# Designing an antibody Fv against the histidine protein kinase SLN1

The target, SLN1: GPGDISHLRVLVAEDNLVNQEVISRMLKQEGITNLTMACNGAKAIDFVKESIENNENFDLIFMDVQMPEVDGLKATKMIRKNLQYNKPIIALTAFADESNVKECLNSGMSGFITKPISKTNIKKVLVEFLSN

The starting Fv, with heavy (H:) and light (L:) chains each numbered sequentially: VH: EVQLQESGPGLVKPSETLSLTCTVSGDSSNYDGWNWIRQPPGRALEWMGYINRSGSTKYSLSLRSRITISRDTSKNQYSLRLSSVTAADTAMYYCALANNANRAMDYWGQGTTVTVSS VL: DIVLTQSPSSLSASVGDRVTITCRASESISEGFIILLHWFQQKPGKAPKLLIYLADRLQSGVPSRFSGSGSGTDFTLTISSLQPEDFATYYCQQLHNGIYTFGQGTKLEIK

Predicted starting complex, target first:
């Protein structure tokens, strides 16, 4: 489980400020201290690119699917293909129907969490993908 | 590419400690979970445990009291120790790396056979 | 620990057949968001080879005749047109609460 995860680098891409605050608080409660917030898909891509160039790769990305301009699906495709990022990317989505789930996985997502985000789902992601 | 090679004694006496080493070569930067898996002759695969990059370990419940997995990062080596072995511990032993993005084991060693016999 | 039960334990089939192997988990491992269920092929004397990850994602280099599906407790591996090189033992594997487990295996033989 998430014993000592304070050293891990986590990126959250979310354009809604209230949702940013909610997920940030939940992650901090679980022990994450190195948290980067991107307000849209383009910023998320920029942050991942910079992290790779600085040899400070993110260990986990939460990616809101619906964001203006560059959405989470497009951002994920670019991060996987253009930046060769090979760590977990978890979608944040209001829609969990069969076609939306398939679309998320096809873009390169490792899984998804339905909104509204819960502490239980955050903890599950940390336990299963950040094997501390 | 990443390559894994298991090594260690092929014969261990009952009640003694089985000790194996997995040597990893190549770029493993995208992997975090160095696993040991065994397979008794003609039987199913059994996950034994792993050690991650931070040094944290997880072990299967059935082996937890007898198993230790450790690492030597300077030699890029991962070791398995299994104490108090019996004939039931006779198996092929594999090491494997888990992919960070999906936690699947996509790189495996060739395996090494260990026989527990007097 | 999650127990994975594969069905059938063995089967015989001819080249060209469509083959389906199932894997049932003792409790749900999808919970509606993440499905850490993988499939491996193992030939005698060889290490297992990853075929399918995350229930339905095809591993690089694996032929497209292999596919996976499922959620909750029920998962399926399908080979759409069996080839001579596909005769092997197949294992499902899952990760739940930091613990991996394998199914007991399904041996696929030539009829």
């Amino acid at each position: 489980g998430p014993g000592d995860i304070s050293h891990l680098r986590v990126l959250v891409a979310e354009d809604n400020l209230v949702n940013q605050e909610v997920i940030s608080r939940m992650l901090k409660q679980e022990g994450i201290t190195n948290l980067t917030m991107a307000c849209n898909g383009a910023k998320a891509i920029d942050f991942v690119k910079e992290s790779i160039e600085n040899n400070e790769n993110f260990d986990l990305i939460f990616m809101d699917v619906q964001m203006p301009e560059v959405d989470g699906l497009k951002a994920t495709k670019m991060i996987r293909k253009n930046l060769q990022y090979n760590k977990p990317i978890i979608a944040l989505t209001a829609f969990a129907d069969e076609s939306n789930v398939k679309e998320c996985l096809n873009s390169g997502m490792s899984g998804f969490i339905t909104k509204p985000i819960s502490k239980t789902n955050i903890k599950k992601v940390l336990v299963e993908f950040l094997s501390n | 590419e990443v390559q894994l090679q298991e090594s260690g004694p092929g014969l261990v006496k009952p009640s003694e400690t089985l000790s194996l080493t997995c040597t990893v070569s190549g770029d493993s930067s995208n992997y975090d979970g160095w696993n040991w898996i065994r397979q008794p002759p003609g039987r199913a695969l059994e996950w034994m445990g792993y050690i991650n990059r931070s040094g944290s370990t997880k072990y299967s419940l059935s082996l937890r009291s007898r198993i230790t997995i450790s690492r030597d990062t300077s030699k890029n080596q991962y070791s398995l120790r299994l104490s108090s072995v019996t004939a039931a511990d006779t198996a092929m032993y594999y090491c494997a790396l888990a992919n960070n993005a999906n936690r699947a084991m996509d790189y495996w060693g060739q395996g090494t056979t260990v026989t527990v016999s007097s | 620990d999650i127990v994975l039960t594969q069905s059938p334990s063995s089967l015989s089939a001819s080249v060209g057949d469509r083959v389906t192997i199932t894997c049932r988990a003792s409790e749900s491992i999808s919970e509606g968001f993440i499905i850490l269920l993988h499939w491996f092929q193992q030939k005698p004397g060889k290490a297992p080879k990853l075929l399918i990850y995350l229930a339905d994602r095809l591993q690089s280099g694996v032929p497209s005749r292999f596919s996976g599906s499922g959620s909750g407790t029920d998962f399926t591996l399908t080979i759409s047109s069996l080839q001579p090189e596909d005769f092997a033992t197949y294992y499902c594997q899952q990760l739940h609460n930091g613990i991996y487990t394998f199914g007991q295996g399904t041996k696929l033989e030539i009829k």

Every structure and every change in binding described here is computed rather than measured.

## 1. H:Ser29Ile + L:Glu31Leu

The predicted effect of H:Ser29Ile + L:Glu31Leu is strongly unfavorable for binding. In the starting design, our first template, H:Ser29 in CDR-H1 has no stable contact, while L:Glu31 in CDR-L1 grazes the target's Lys124 (target residues carry no prefix). Losing a negative charge near that lysine may matter, but the candidate cannot be placed reliably, so neither mutation can be singled out.

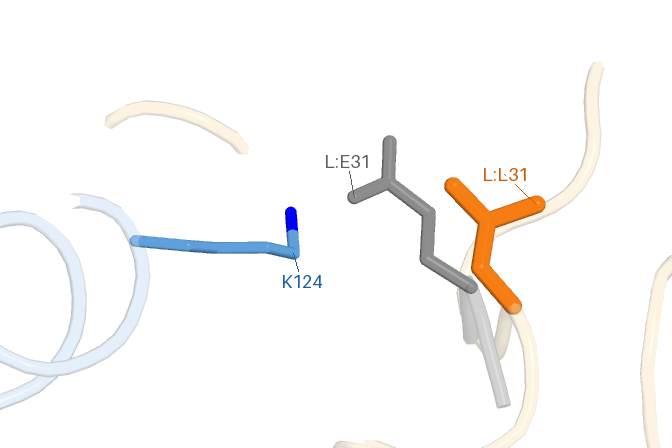
L:Glu31Leu beside Lys124, with the old side chain gray, the new one orange and the target's residues blue. Throughout, dashed lines are the polar contacts of just the one model drawn; some don't hold up in repeat predictions, and the text doesn't count them.

## 2. H:Tyr50Trp + L:Gly32Ser + L:Leu54Tyr

When H:Tyr50Trp + L:Gly32Ser + L:Leu54Tyr is introduced into the template, predicted binding declines. Beforehand, H:Tyr50 in CDR-H2 rests against Ser131, L:Gly32 brushes Phe112, and L:Leu54 in CDR-L2 lies against Ser110. Every replacement is larger, so crowding is plausible, though there is no dependable model to confirm it.

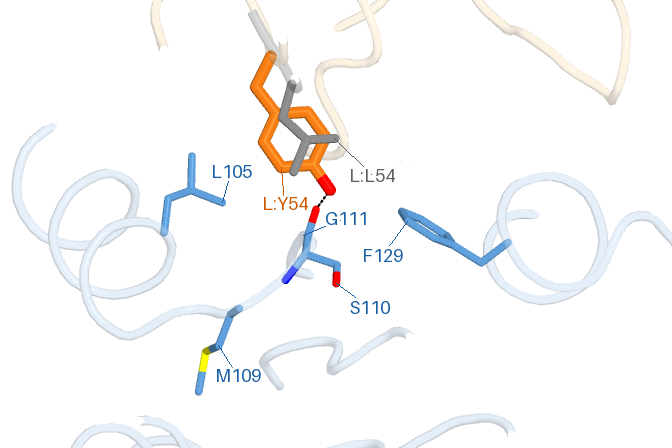
L:Leu54Tyr with Leu105, Ser110, Gly111 and Phe129.

## 3. H:Ala101Pro + L:Glu31Ser + L:Phe33Val

When H:Ala101Pro + L:Glu31Ser + L:Phe33Val is introduced, the modelled complex is far weaker. In the template, H:Ala101 in CDR-H3 meets Lys87 and hydrogen-bonds through its backbone to Ser110. L:Phe33 sits against Phe112 and Ile113, pairing its backbone with that of Phe112. Proline restricts a loop and lacks an amide hydrogen, while valine offers less surface than phenylalanine. These are only possible causes, since the new arrangement is uncertain.

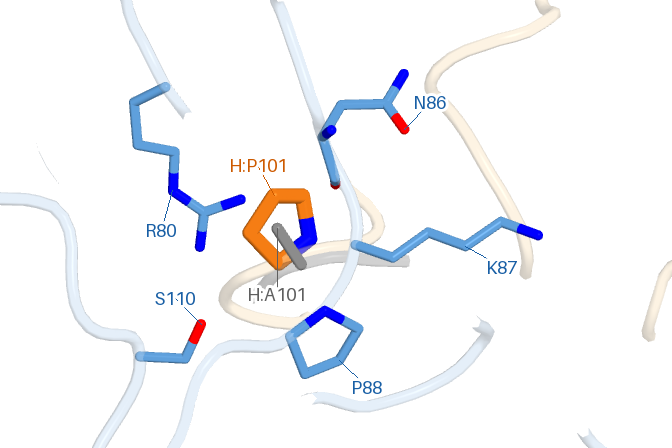
H:Ala101Pro with Asn86, Lys87, Pro88 and Ser110.

## 4. H:Asp32Gly + H:Asn100His + L:Gly32Ile

For H:Asp32Gly + H:Asn100His + L:Gly32Ile, the direction of predicted binding is steeply downward. H:Asn100 originally leans on Lys87, while H:Asp32 and L:Gly32 only skim Ser131 and Phe112, respectively. Adding glycine to one loop and removing it from another could reshape both, but no trustworthy structure emerges to show this.

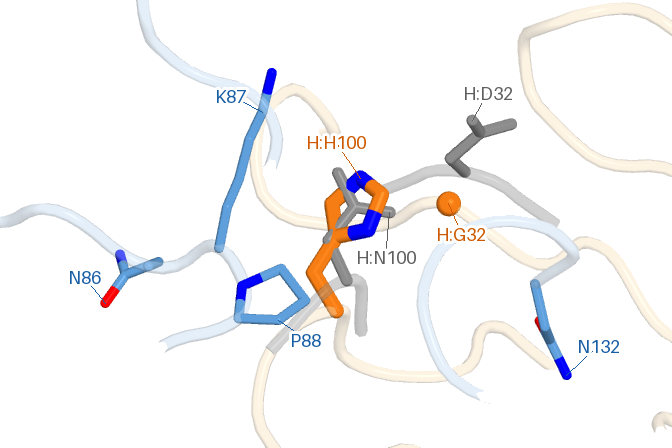
H:Asn100His and H:Asp32Gly with Asn86, Lys87, Pro88 and Asn132.

## 5. L:Phe33Met

The short version for L:Phe33Met: likely no change in predicted binding. Methionine stays against Phe112 and reaches Val101, giving up the Ile113 contact and the backbone hydrogen bond. A flexible hydrophobic side chain apparently can stand in for the ring. The template keeps phenylalanine.

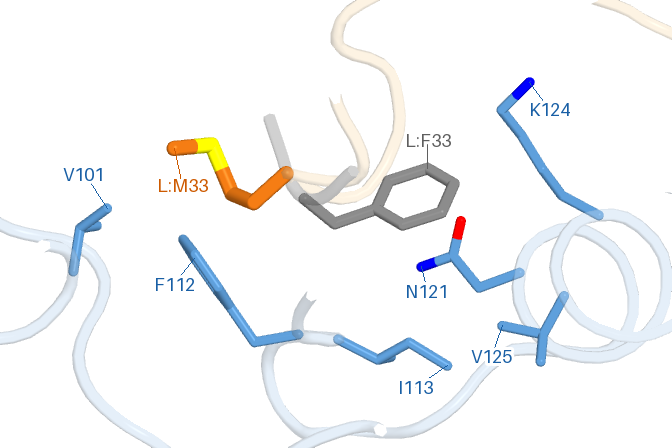
L:Phe33Met with Val101, Phe112 and Ile113.

## 6. H:Arg103Ser

H:Arg103Ser is worth a look, because it severely impairs predicted binding on its own. This CDR-H3 arginine lies along Phe129 and hydrogen-bonds to Ser131 and the backbone of Glu128. The candidate has no reliable placement, but serine is presumably too short to supply either the packing surface or the distant hydrogen-bond donor.

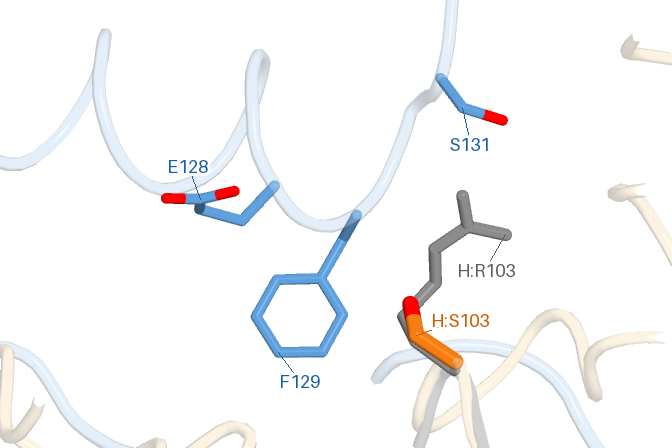
H:Arg103Ser laid onto the template's pose, with Glu128, Phe129 and Ser131.

## 7. H:Ser54Ala + H:Arg103Lys + L:Phe33Ile

The computed effect of H:Ser54Ala + H:Arg103Lys + L:Phe33Ile is roughly neutral for binding. H:Lys103 loses arginine's hydrogen bonds but still lies along Phe129 and now bonds to its backbone, suggesting that another long, positive donor can serve here. H:Ala54 gives up faint contacts with His7 and Asn132. L:Ile33 leaves Phe112 and sits against Ile113, Asn121 and Lys124, while neighboring L:Ile34 shifts from Phe129 to Phe112. The template is unchanged.

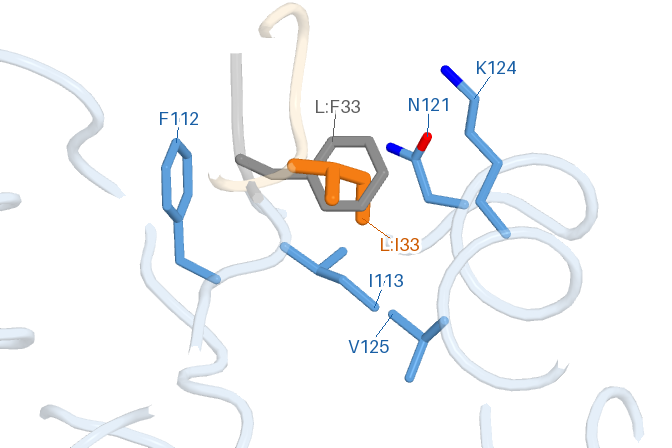
L:Phe33Ile with Phe112, Ile113, Asn121 and Lys124.

## 8. L:Leu54Tyr + L:Arg57Ser

When L:Leu54Tyr + L:Arg57Ser is introduced into the template, predicted binding declines sharply. Both positions belong to CDR-L2, where L:Leu54 contacts Ser110 and L:Arg57 rests on Leu105 while hydrogen-bonding to Asn106. The new contacts cannot be determined. L:Leu54Tyr also appears in candidate 2, which casts suspicion on its bulky ring without isolating it.

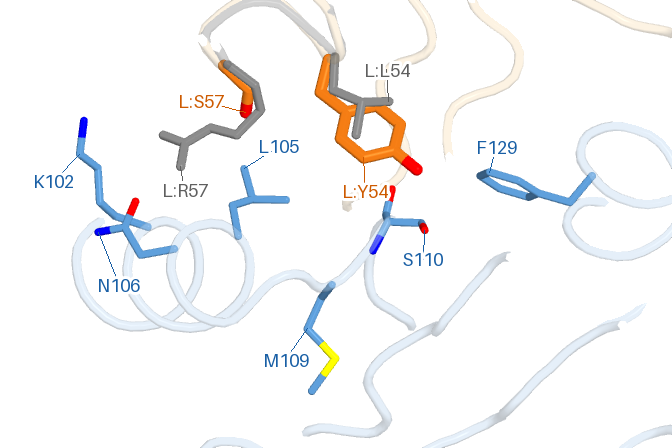
L:Leu54Tyr and L:Arg57Ser laid onto the template's pose, with Leu105, Asn106 and Ser110.

## 9. H:Ser54Asn + L:Asp56Leu

When H:Ser54Asn + L:Asp56Leu is introduced, the modelled complex is far tighter. L:Asp56 hardly reaches Leu105, whereas leucine settles against both Lys102 and Leu105 on a target helix. Nearby, L:Leu54 gains contact with Leu105, and L:Arg57 adds packing against Asn106. H:Asn54 remains peripheral, brushing Gly3, Asp4 and Asn132.

The likelier explanation is that leucine covers nonpolar helix surface where a carboxylate would be costly to bury, although the mutations are not tested separately. This candidate becomes the template.

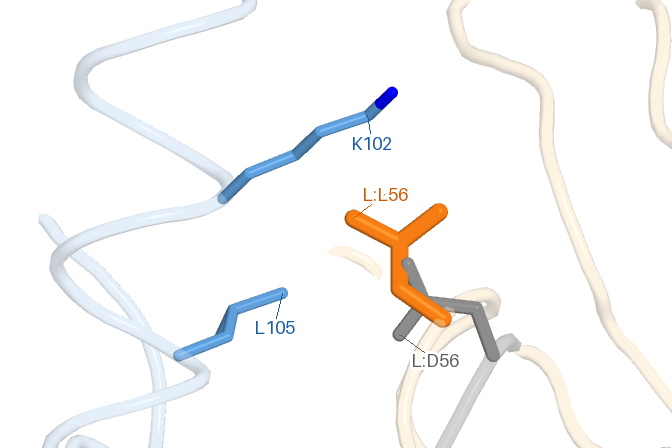
L:Asp56Leu with Lys102 and Leu105.

## 10. L:Ile34Phe + L:Leu54Pro + L:Asn97Val

For L:Ile34Phe + L:Leu54Pro + L:Asn97Val, the direction of predicted binding is downward. L:Phe34 keeps Gly111 but exchanges Phe129 for Leu105 and Phe112, and L:Phe33 takes up Phe129. L:Pro54 retains Leu105 but loses Ser110. In CDR-L3, L:Val97 preserves the backbone hydrogen bond to Glu128. Packing also disappears between L:Leu36 and Glu128 and between L:Arg57 and Asn106, so the cost may be spread across the light chain. The template stays.

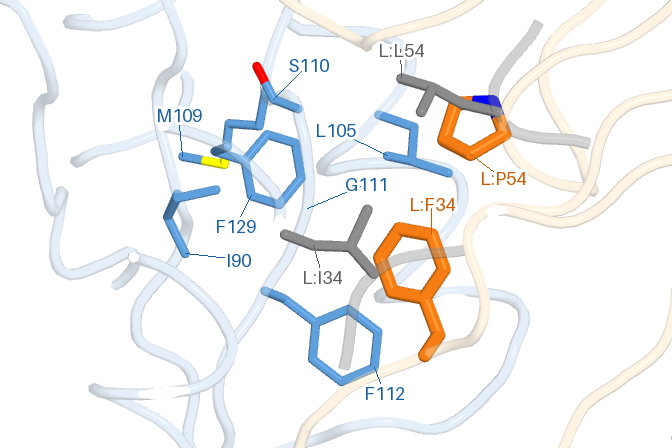
L:Ile34Phe and L:Leu54Pro with Leu105, Ser110, Gly111, Phe112 and Phe129.

## 11. H:Asn99Asp + H:Arg103Met

The short version for H:Asn99Asp + H:Arg103Met: much worse binding is expected. Methionine still covers Phe129, but its side chain cannot donate a hydrogen bond to the Glu128 backbone. H:Asp99 loses a marginal contact with Asn86, and H:Ala101 parts from Lys87. Alongside the serine and lysine variants, this suggests that H:103 needs a positive, hydrogen-bonding tip as well as length, though the new aspartate may share the blame.

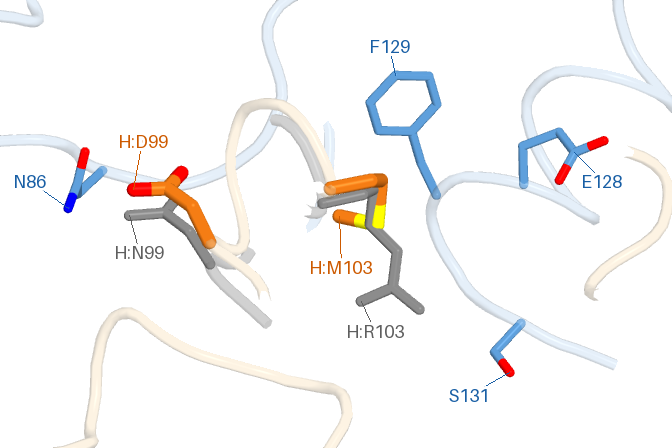
H:Arg103Met and H:Asn99Asp with Asn86, Glu128, Phe129 and Ser131.

## 12. H:Gly55Asp + L:Leu95Thr + L:Gly98Asp

H:Gly55Asp + L:Leu95Thr + L:Gly98Asp is worth a look, because it greatly impairs computed binding. In the template, H:Gly55 has no lasting contact, L:Leu95 grazes Glu128, and the L:Gly98 backbone hydrogen-bonds to that same glutamate. Aspartate at L:98 could repel it, and replacing either glycine could strain a turn. The model is too uncertain to decide.

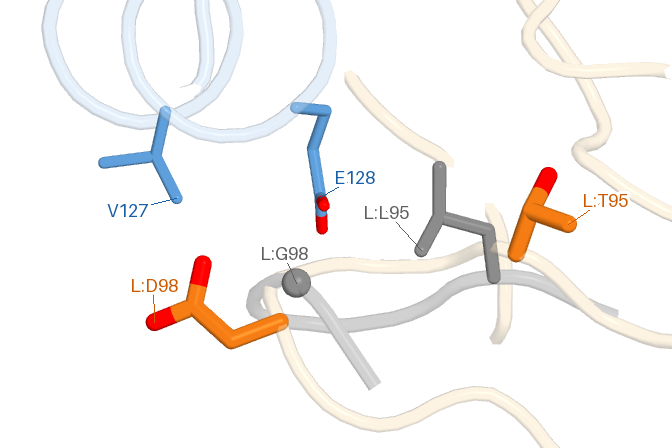
L:Gly98Asp and L:Leu95Thr laid onto the template's pose, with Val127 and Glu128.

## 13. L:Arg57Ala

The predicted effect of L:Arg57Ala is favorable for binding. Alanine keeps contact with Leu105 while surrendering arginine's hydrogen bond to that residue's backbone and its contact with Asn106. Farther away, H:Asn30 gains a hydrogen bond to Asn86, and the backbones of L:Ile29 and L:Glu31 bond to Lys124 and Asn121, respectively. H:Asn100 and H:Ala101 release Lys87, and L:Leu56 releases Leu105.

The smaller side chain may let the whole Fv settle differently. The result also makes arginine's removal a less likely explanation for candidate 8. This is the new template.

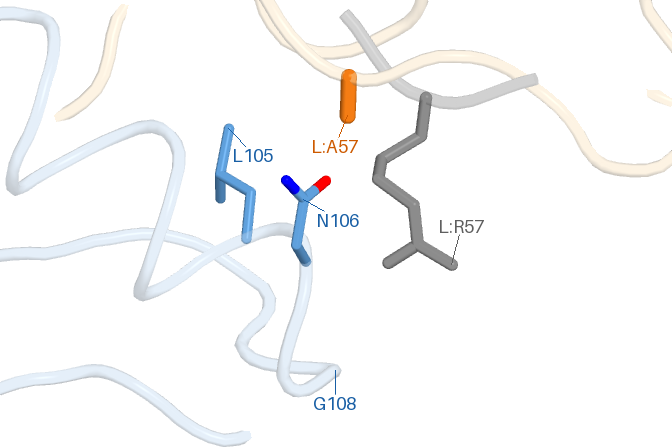
L:Arg57Ala with Leu105, Asn106 and Gly108.

## 14. L:Glu31Ser + L:Ala55Leu

When L:Glu31Ser + L:Ala55Leu is introduced into the template, predicted binding declines. L:Ser31 only skims Asn121 and Lys124, lacking the earlier backbone bond to Asn121. Backbone bonds from L:Ile29 to Lys124 and L:Gly32 to Asn121 also vanish, although L:Leu56 regains Leu105. Position L:55 has no stable contact before or after. Because the lost bonds involve the backbone, either mutation may act by displacing CDR-L1. Neither is kept.

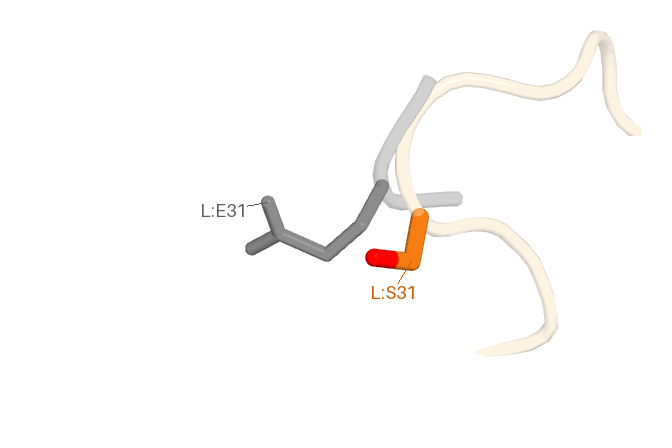
L:Glu31Ser, with no target residue close enough to be drawn.

## 15. H:Asn54Arg

When H:Asn54Arg is introduced, the modelled complex is about as tight as before. Asparagine hydrogen-bonds to Asn132 in the current template, whereas arginine bonds to the Leu130 backbone, and H:Ser56 picks up Pro2. This looks like an even exchange near the target's chain ends, and the template keeps asparagine.

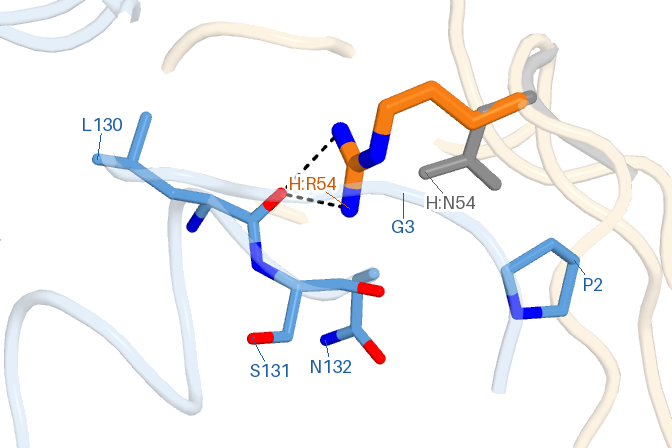
H:Asn54Arg with Pro2, Leu130 and Asn132.

## 16. H:Ser56Arg + H:Ala98Val + L:Phe33Val

For H:Ser56Arg + H:Ala98Val + L:Phe33Val, the direction of predicted binding is upward. H:Arg56 adds Leu130 to serine's glancing contacts with Ser131 and Asn132, and H:98 has no steady partner in either form. L:Val33 keeps Asn121 and Lys124 but leaves Ile113 and Val125. The L:Gly32 backbone now bonds to Thr114, L:His96 bonds to Lys124, and L:Leu95 presses against Glu128. H:Asn30 loses its packing against Asn86, and L:Ile29 its bond to Lys124.

Valine may let CDR-L1 approach the target's strand more closely. However, it also appears in the unfavorable candidate 3, so any benefit may depend on context, and the credit belongs to the combination. All three mutations are kept.

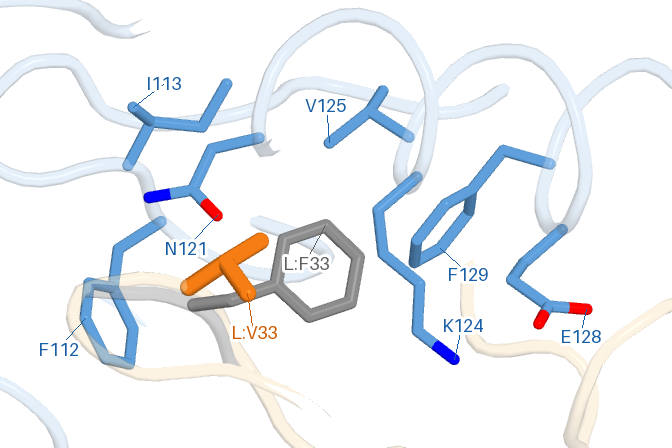
L:Phe33Val with Ile113, Asn121, Lys124 and Val125.

## What SLN1 wants from a binder

Candidate 16 is the best design overall, with far better predicted binding than the start and a confidently modelled interface. It carries H:Ser54Asn + H:Ser56Arg + H:Ala98Val + L:Phe33Val + L:Asp56Leu + L:Arg57Ala.

Its sequence: VH: EVQLQESGPGLVKPSETLSLTCTVSGDSSNYDGWNWIRQPPGRALEWMGYINRNGRTKYSLSLRSRITISRDTSKNQYSLRLSSVTAADTAMYYCALVNNANRAMDYWGQGTTVTVSS VL: DIVLTQSPSSLSASVGDRVTITCRASESISEGVIILLHWFQQKPGKAPKLLIYLALALQSGVPSRFSGSGSGTDFTLTISSLQPEDFATYYCQQLHNGIYTFGQGTKLEIK

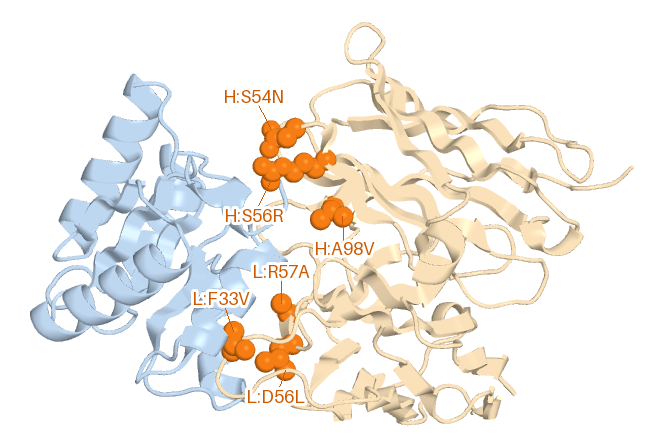
The final complex, with the target pale blue, the binder pale orange and side chains that differ from the start as orange spheres.

Against the helix bearing Glu98, Val101 and Leu105, the predictions favor a nonpolar CDR-L2, with leucine at L:54 and L:56 and a small alanine at L:57. Along the strand from Phe112 to Thr114, they favor backbone pairing through L:Gly32 and L:Ile34, with the isoleucine also covering Gly111, Phe112 and Phe129. Between these positions, L:33 accepts several hydrophobic side chains.

At Glu128 and Phe129, they favor a long, positive hydrogen-bond donor at H:103, supported by L:Leu36, L:Leu95 and the backbone of L:97 and L:98. Hydrogen bonds from L:His96 to Lys124, H:Asn30 to Asn86, H:Asn52 to Ser131 and the H:Ala101 backbone to Ser110 extend the interface, while H:54 appears permissive.

The clearest thing to avoid is cutting H:103 down to serine. On evidence from combined mutations only, the predictions also disfavor methionine there, tyrosine or proline at L:54, proline at H:101, an acidic residue facing Glu128, and replacing L:Glu31 or L:Gly32.